Antibody variants against a Pseudonocardia arsenate reductase

The target is an arsenate reductase from Pseudonocardia, or possibly one domain of it. The site comprises one face of a helix, the loop and strand that follow it, and nearby residues from the start of the chain.

Target: MGSGCDDPYVDDVTIWHNPRCSKSRGALQLLTEAGVTPTVVRYLETPPTRVELEDVLRKLGTDDPRAIIRTGEKAYRERGLAEADRDTLLDALVEEPSLIERPIVQAGDRAVVGRPPEKVRELLD

Starting antibody Fv: VH: EVQLVQSGAEVKKPGASVKVSCKASGYDLDFAIFHWVRQAPGQGLEWIGGIVFNSGKTVYRRKFQGRVTMTADTSTSTVYMELSSLRSEDTAVYYCARYDIIEGDWVWGQGTLVTVSS VL: DVQVTQSPSSLSASVGDRVTITCRSSQSLLQSSGINALSWYLHKPGKAPQLLIYEASKRASGVPDRFSGSGSGTDFTLTISSLQPEDFATYYCMQPLGMRLTFGQGTKVEIK

In silico complex, binder last:
Amino acid sequence: MGSGCDDPYVDDVTIWHNPRCSKSRGALQLLTEAGVTPTVVRYLETPPTRVELEDVLRKLGTDDPRAIIRTGEKAYRERGLAEADRDTLLDALVEEPSLIERPIVQAGDRAVVGRPPEKVRELLD
Amino acid sequence: EVQLVQSGAEVKKPGASVKVSCKASGYDLDFAIFHWVRQAPGQGLEWIGGIVFNSGKTVYRRKFQGRVTMTADTSTSTVYMELSSLRSEDTAVYYCARYDIIEGDWVWGQGTLVTVSS
Amino acid sequence: DVQVTQSPSSLSASVGDRVTITCRSSQSLLQSSGINALSWYLHKPGKAPQLLIYEASKRASGVPDRFSGSGSGTDFTLTISSLQPEDFATYYCMQPLGMRLTFGQGTKVEIK
């Protein structure tokens, strides 16, 4: 057995979850089957802050908020977001969390968008 | 209203096994994790292990590895804990507890007294 | 394994006293979400453990406001602002991370 600092490993996994989305439910199921107890954030009820959105982008390895936007949504077109700059996109996600692509799963300094849900396995290795 | 109802008290001799049941009612168990916790006389609460209800995946405290088996019966909404090679120090009240990953809430069973005496 | 250690192991107090119990974790319980994964339980003989505080500072449903939790990271405190007769019990901190529960050794609060 290693030192006390090395012995316990606690996965710090968060899922931004929509229970009405099959891919979000599928990702959660894969996490629980792997023995992970994620923090479940219902982001439609508890919208992420701008800081939290920027942190997700960093963990995804991108600066582009469109990586986490549902560009097919009516609100995306109505707000003119196809032409919007980064700050405008992030403000729109804060104001309209239904624009956020789901599920977003975070583990430590990494994140994935669980589409397909099996992508969450990348965080477990 | 969610309830966890455990099986009744047991008296066992050293070396025997005991199997305690925990039946859930009024509850969606799709993302439920069940834990077993015991309290021996004069001692604190001690975690034994847990089981993911849907998959049957288990995690046991190392102290109990090799002596404990946890199972789930999805058709009856029941989880079981079996402890083998019983010793007098296994005398305790055994609790099941259910954690819902989605809601983040806990429900506890009423406890099952297991007495191990020669 | 994550260890949690409580202090004191026991204390004597009178009704109306302010009671403070501490819990120290061997690892940080602060998740990247900003949530501290630490709970406080009350336990009386013959009864199931009763959740008092979750996420370090949030009172569980039906828990009186004289119970409060504070702290972050590795150091946590349960405070009972004015002890009532029903509060004489044993108190436990607990961490639930990684599908593995760890309880503190308990703090017995006894009548003086």

All structures and binding effects described here, however plausible, are computed predictions and have not been measured. Residues are numbered sequentially along each chain, with antibody positions marked heavy or light. Each variant is compared with the baseline, the best design up to that point.

Heavy F31L changes a CDR-H1 phenylalanine that rests against Leu28 and Gln29 of the target helix. The variant is predicted to bind less strongly, and the baseline stays. It cannot be placed reliably on the target, so its contacts are unknown, but leucine may cover the helix less well than a broad aromatic ring.

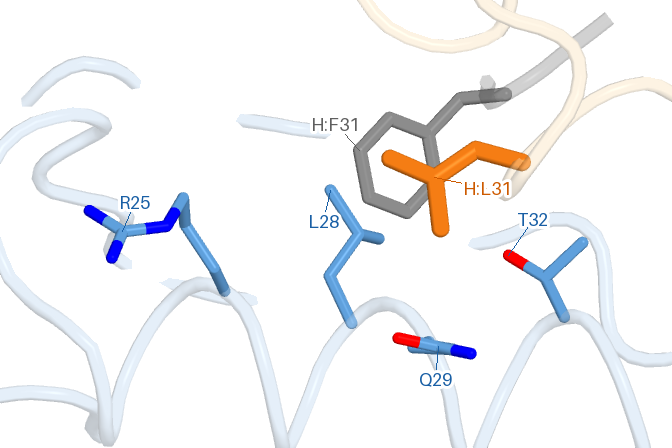
Heavy F31L, with the old side chain in gray, the new one in orange, and target Arg25, Leu28, Gln29 and Thr32 in blue. Dashes in these pictures mark polar contacts in a single prediction; the description keeps to bonds found in a majority of the models.

Heavy S55E replaces a CDR-H2 serine lying against target Glu33. Once it is made, the antibody is expected to grip more loosely than the baseline, so serine remains. No dependable binding geometry emerges, though a larger, negative side chain beside a glutamate could cause both crowding and repulsion.

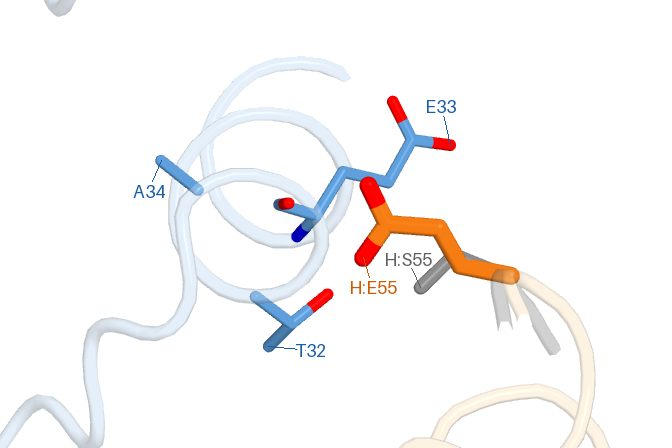
Heavy S55E, laid onto the baseline pose, near target Thr32, Glu33 and Ala34.

Heavy E103D and light G98W together alter a CDR-H3 glutamate that forms a salt bridge with target Arg42 and a CDR-L3 glycine that grazes target Thr37. With both in place, modelled binding is worse, and neither is kept. The complex is too uncertain to assign contacts. Aspartate may be too short or tryptophan too bulky, but their effects cannot be separated.

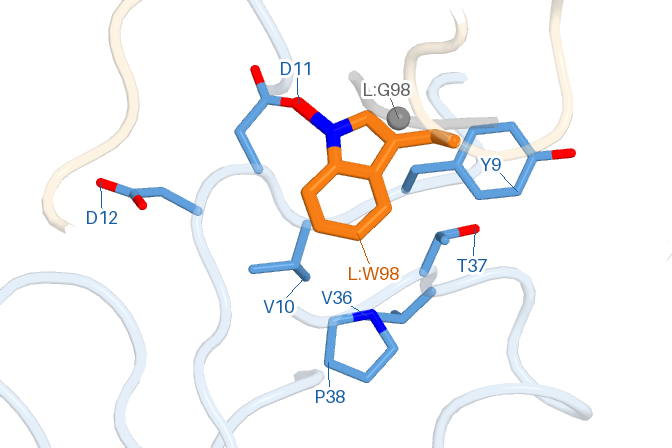
Light G98W among target Tyr9, Asp11, Asp12 and Thr37.

Heavy N54T and heavy I101V change an asparagine with no consistent target contact and an isoleucine seated on target Thr32 and Pro38. Introducing the pair raises predicted affinity, and this variant becomes the baseline. Heavy Thr54 just brushes target Glu33, while heavy Val101 keeps both of the isoleucine's partners and adds target Thr37. Heavy Val52 now meets target Thr32 and Glu33, and heavy Ser55 hydrogen-bonds to the latter's backbone. The loops appear to settle closer to the helix, though neither mutation can be credited alone.

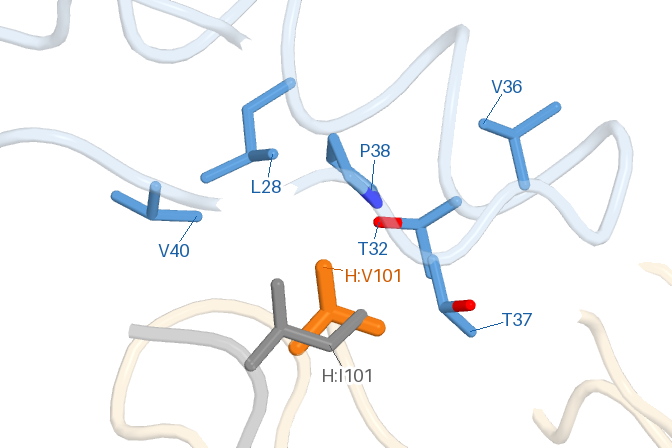
Heavy I101V beside target Thr32, Thr37 and Pro38.

Light R100L replaces a CDR-L3 arginine that has no stable target partner in this baseline. Predicted binding shows little movement either way, and the baseline is retained. Leucine also makes no lasting contact, which probably explains why losing the charge matters little.

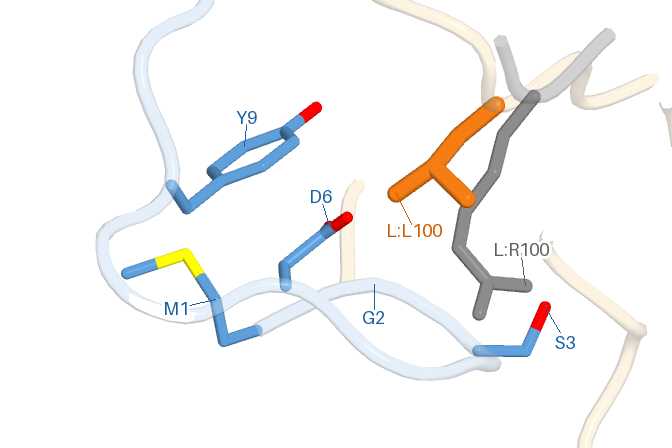
Light R100L with target Ser3, Asp6 and Tyr9.

Light S32L changes a CDR-L1 serine that hydrogen-bonds to target Asp12 through both backbone and side chain. The variant is predicted to bind far less strongly and is set aside. Its position on the target is unresolved. Leucine has no hydroxyl to offer the aspartate, and its bulk may disrupt the backbone bond as well.

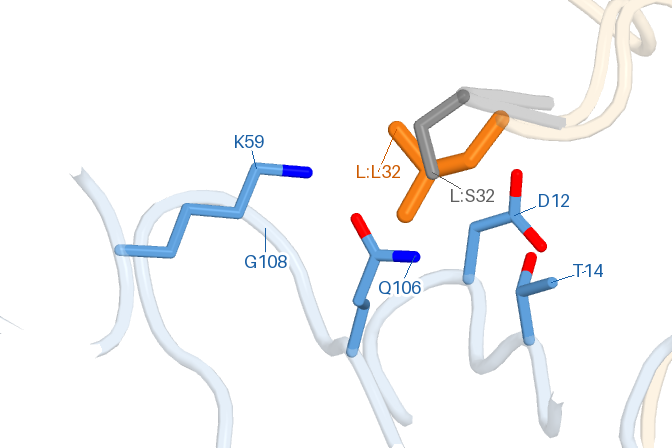
Light S32L near target Asp12, Thr14 and Gln106.

Heavy I33K replaces a CDR-H1 isoleucine in marginal contact with target Thr37. Once it is made, the modelled grip is much looser, so isoleucine stays. There is no reliable pose, and so slight an original contact does not explain the loss. Lysine may bury a charge or disturb the antibody's own loop packing.

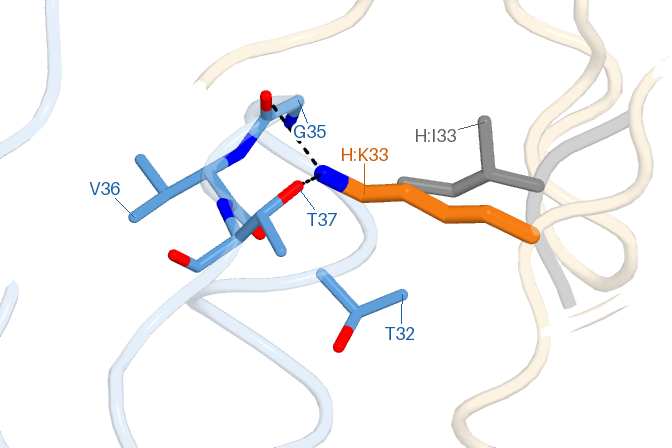
Heavy I33K facing target Thr32, Gly35, Val36 and Thr37.

Light Q31K alters a CDR-L1 glutamine that only skims target Asp12 and Thr39 in the baseline. Introducing it increases computed affinity, and it is carried forward. Lysine lies against target Asp12, while heavy Val52 loses its contact with target Glu33. A positive charge probably suits this acidic loop, although no salt bridge is seen.

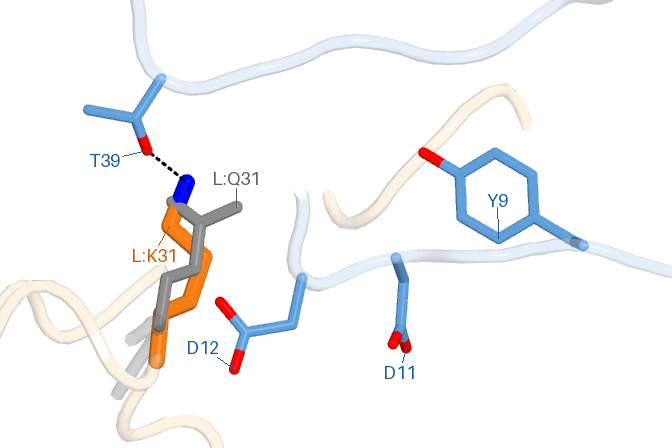
Light Q31K beside target Asp11, Asp12 and Thr39.

Heavy E103Y replaces the glutamate paired with target Arg42. Predicted binding moves downward, and the glutamate is kept. Tyrosine still rests on the arginine, but the salt bridge is gone, suggesting that contact alone does not make up for the opposite charge.

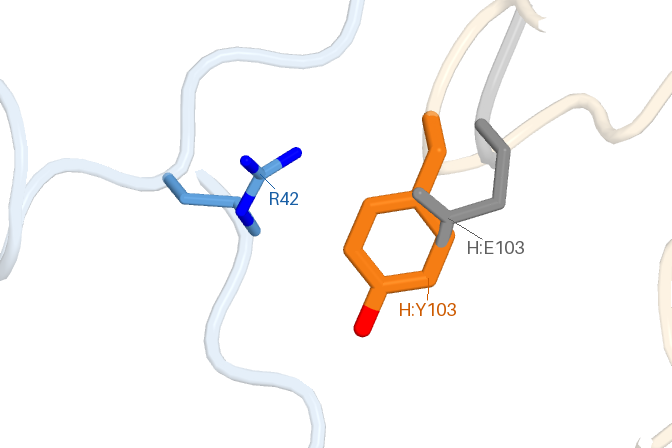
Heavy E103Y next to target Arg42.

Light L97D changes a CDR-L3 leucine that lightly touches target Asp11. The variant is expected to bind about as strongly as the baseline and is not adopted. The aspartate gains a hydrogen bond to target Tyr9 but sits near the like charge of target Asp11, and the two effects may cancel.

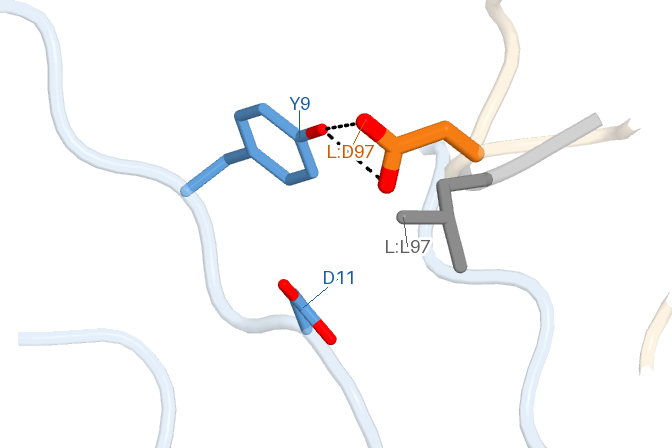
Light L97D with target Tyr9 and Asp11.

Heavy F31S and light R100Q replace the phenylalanine now spanning target Arg25, Leu28 and Gln29, and an arginine with no regular partner. Once both are made, the antibody is predicted to grip far more loosely, and the baseline stands. Heavy Ser31 merely grazes target Thr32, and light Gln100 remains unengaged. Heavy Lys57 trades its contact with target Gly35 for a hydrogen bond to the backbone of target Ala34. Loss of the ring is the likelier cause, given heavy F31L, but this pair does not isolate it.

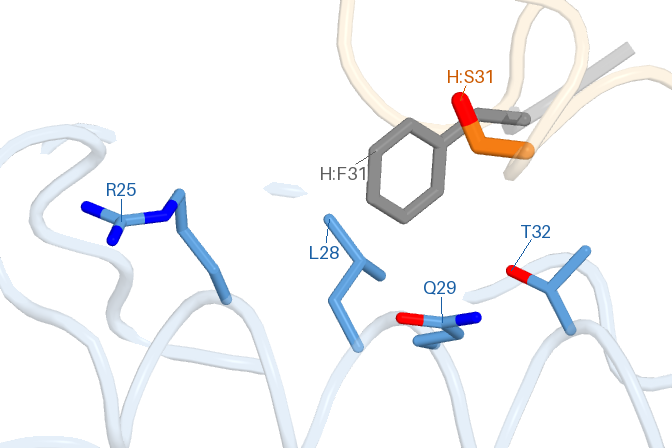
Heavy F31S with target Arg25, Leu28, Gln29 and Thr32.

Heavy I102L alters a CDR-H3 isoleucine that sits on target Leu28. With it in place, modelled binding is better, and the variant becomes the baseline. Leucine reaches target His17 as well as Leu28, and heavy Val52 regains target Glu33. Since the two side chains are isomers, the gain probably comes from shape, with the branch lying farther from the backbone.

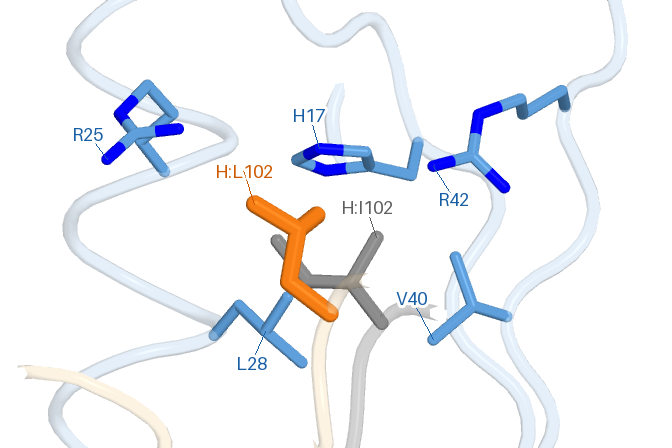
Heavy I102L among target His17, Leu28 and Val40.

Light R100W replaces an arginine that, in the current baseline, lies against target Asp6 and forms a salt bridge with it. Predicted binding stays about level, and arginine is retained. Tryptophan finds no steady partner, which suggests that the lost bridge contributes little.

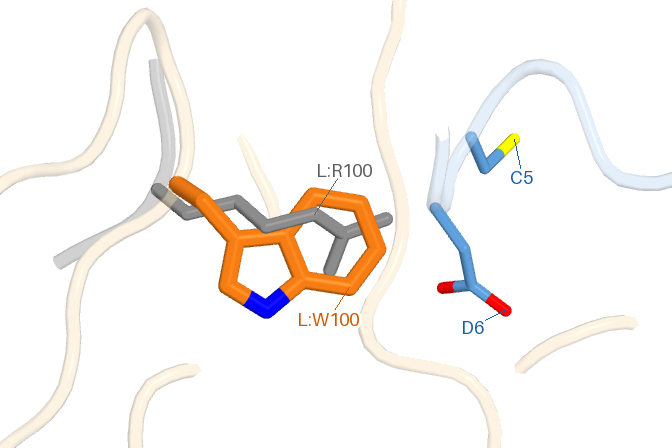
Light R100W near target Cys5 and Asp6.

Heavy V52S and light K31R change a valine resting on target Thr32 and Glu33, and a lysine that contacts target Asp12 and now hydrogen-bonds to target Thr39. The variant is predicted to bind much less strongly, and neither mutation is kept. Serine scarcely reaches target Thr32, while arginine stays against target Asp12 but lacks the hydrogen bond. Either loss, or both, could be responsible.

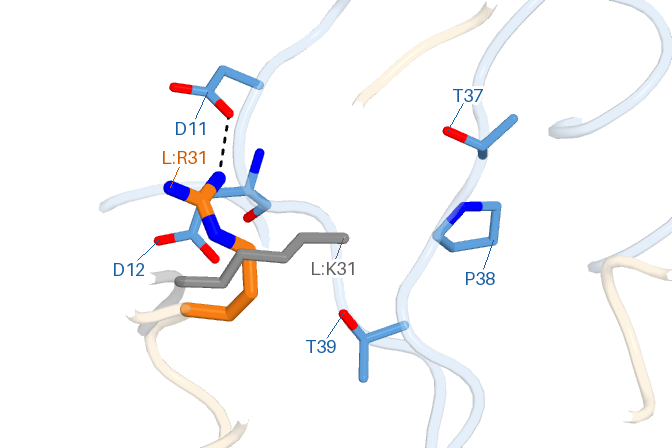
Light K31R beside target Asp11, Asp12 and Thr39.

The best design overall carries heavy N54T, I101V and I102L with light Q31K. It is predicted to bind far better than the starting antibody, and its interface is modelled with confidence.

Final Fv: VH: EVQLVQSGAEVKKPGASVKVSCKASGYDLDFAIFHWVRQAPGQGLEWIGGIVFTSGKTVYRRKFQGRVTMTADTSTSTVYMELSSLRSEDTAVYYCARYDVLEGDWVWGQGTLVTVSS VL: DVQVTQSPSSLSASVGDRVTITCRSSQSLLKSSGINALSWYLHKPGKAPQLLIYEASKRASGVPDRFSGSGSGTDFTLTISSLQPEDFATYYCMQPLGMRLTFGQGTKVEIK

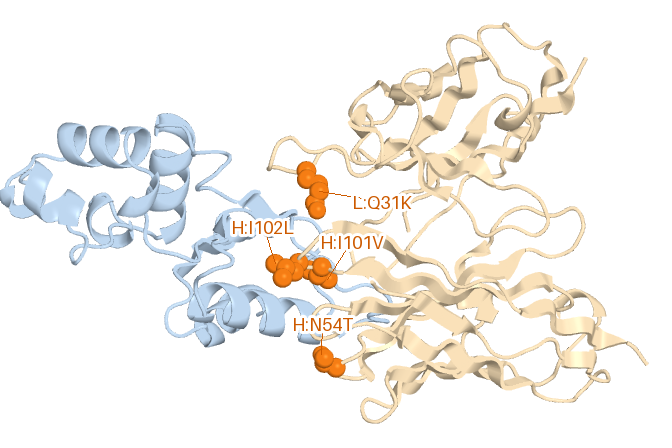
The final complex, with the target in pale blue, the antibody in pale orange and the side chains that differ from the start as orange spheres.

The predictions favor a binder that covers the target helix and its adjoining loop with closely fitted nonpolar side chains: an aromatic ring at heavy 31 over target Arg25, Leu28 and Gln29, and leucine at heavy 102 against target His17 and Leu28. Valines at heavy 52 and 101 around target Thr32, along with heavy Thr54, are also favored, though only on the evidence of paired mutations. Around this core, the preferred partners are polar: glutamate at heavy 103 for target Arg42, lysine at light 31 and serine at light 32 for target Asp12, and a small serine at heavy 55 for target Glu33.

Light 97 and light 100 tolerate the substitutions tried. The changes to avoid, on these predictions, are removing the ring at heavy 31 or the negative charge at heavy 103, and placing a bulky nonpolar residue at light 32, lysine at heavy 33 or glutamate at heavy 55.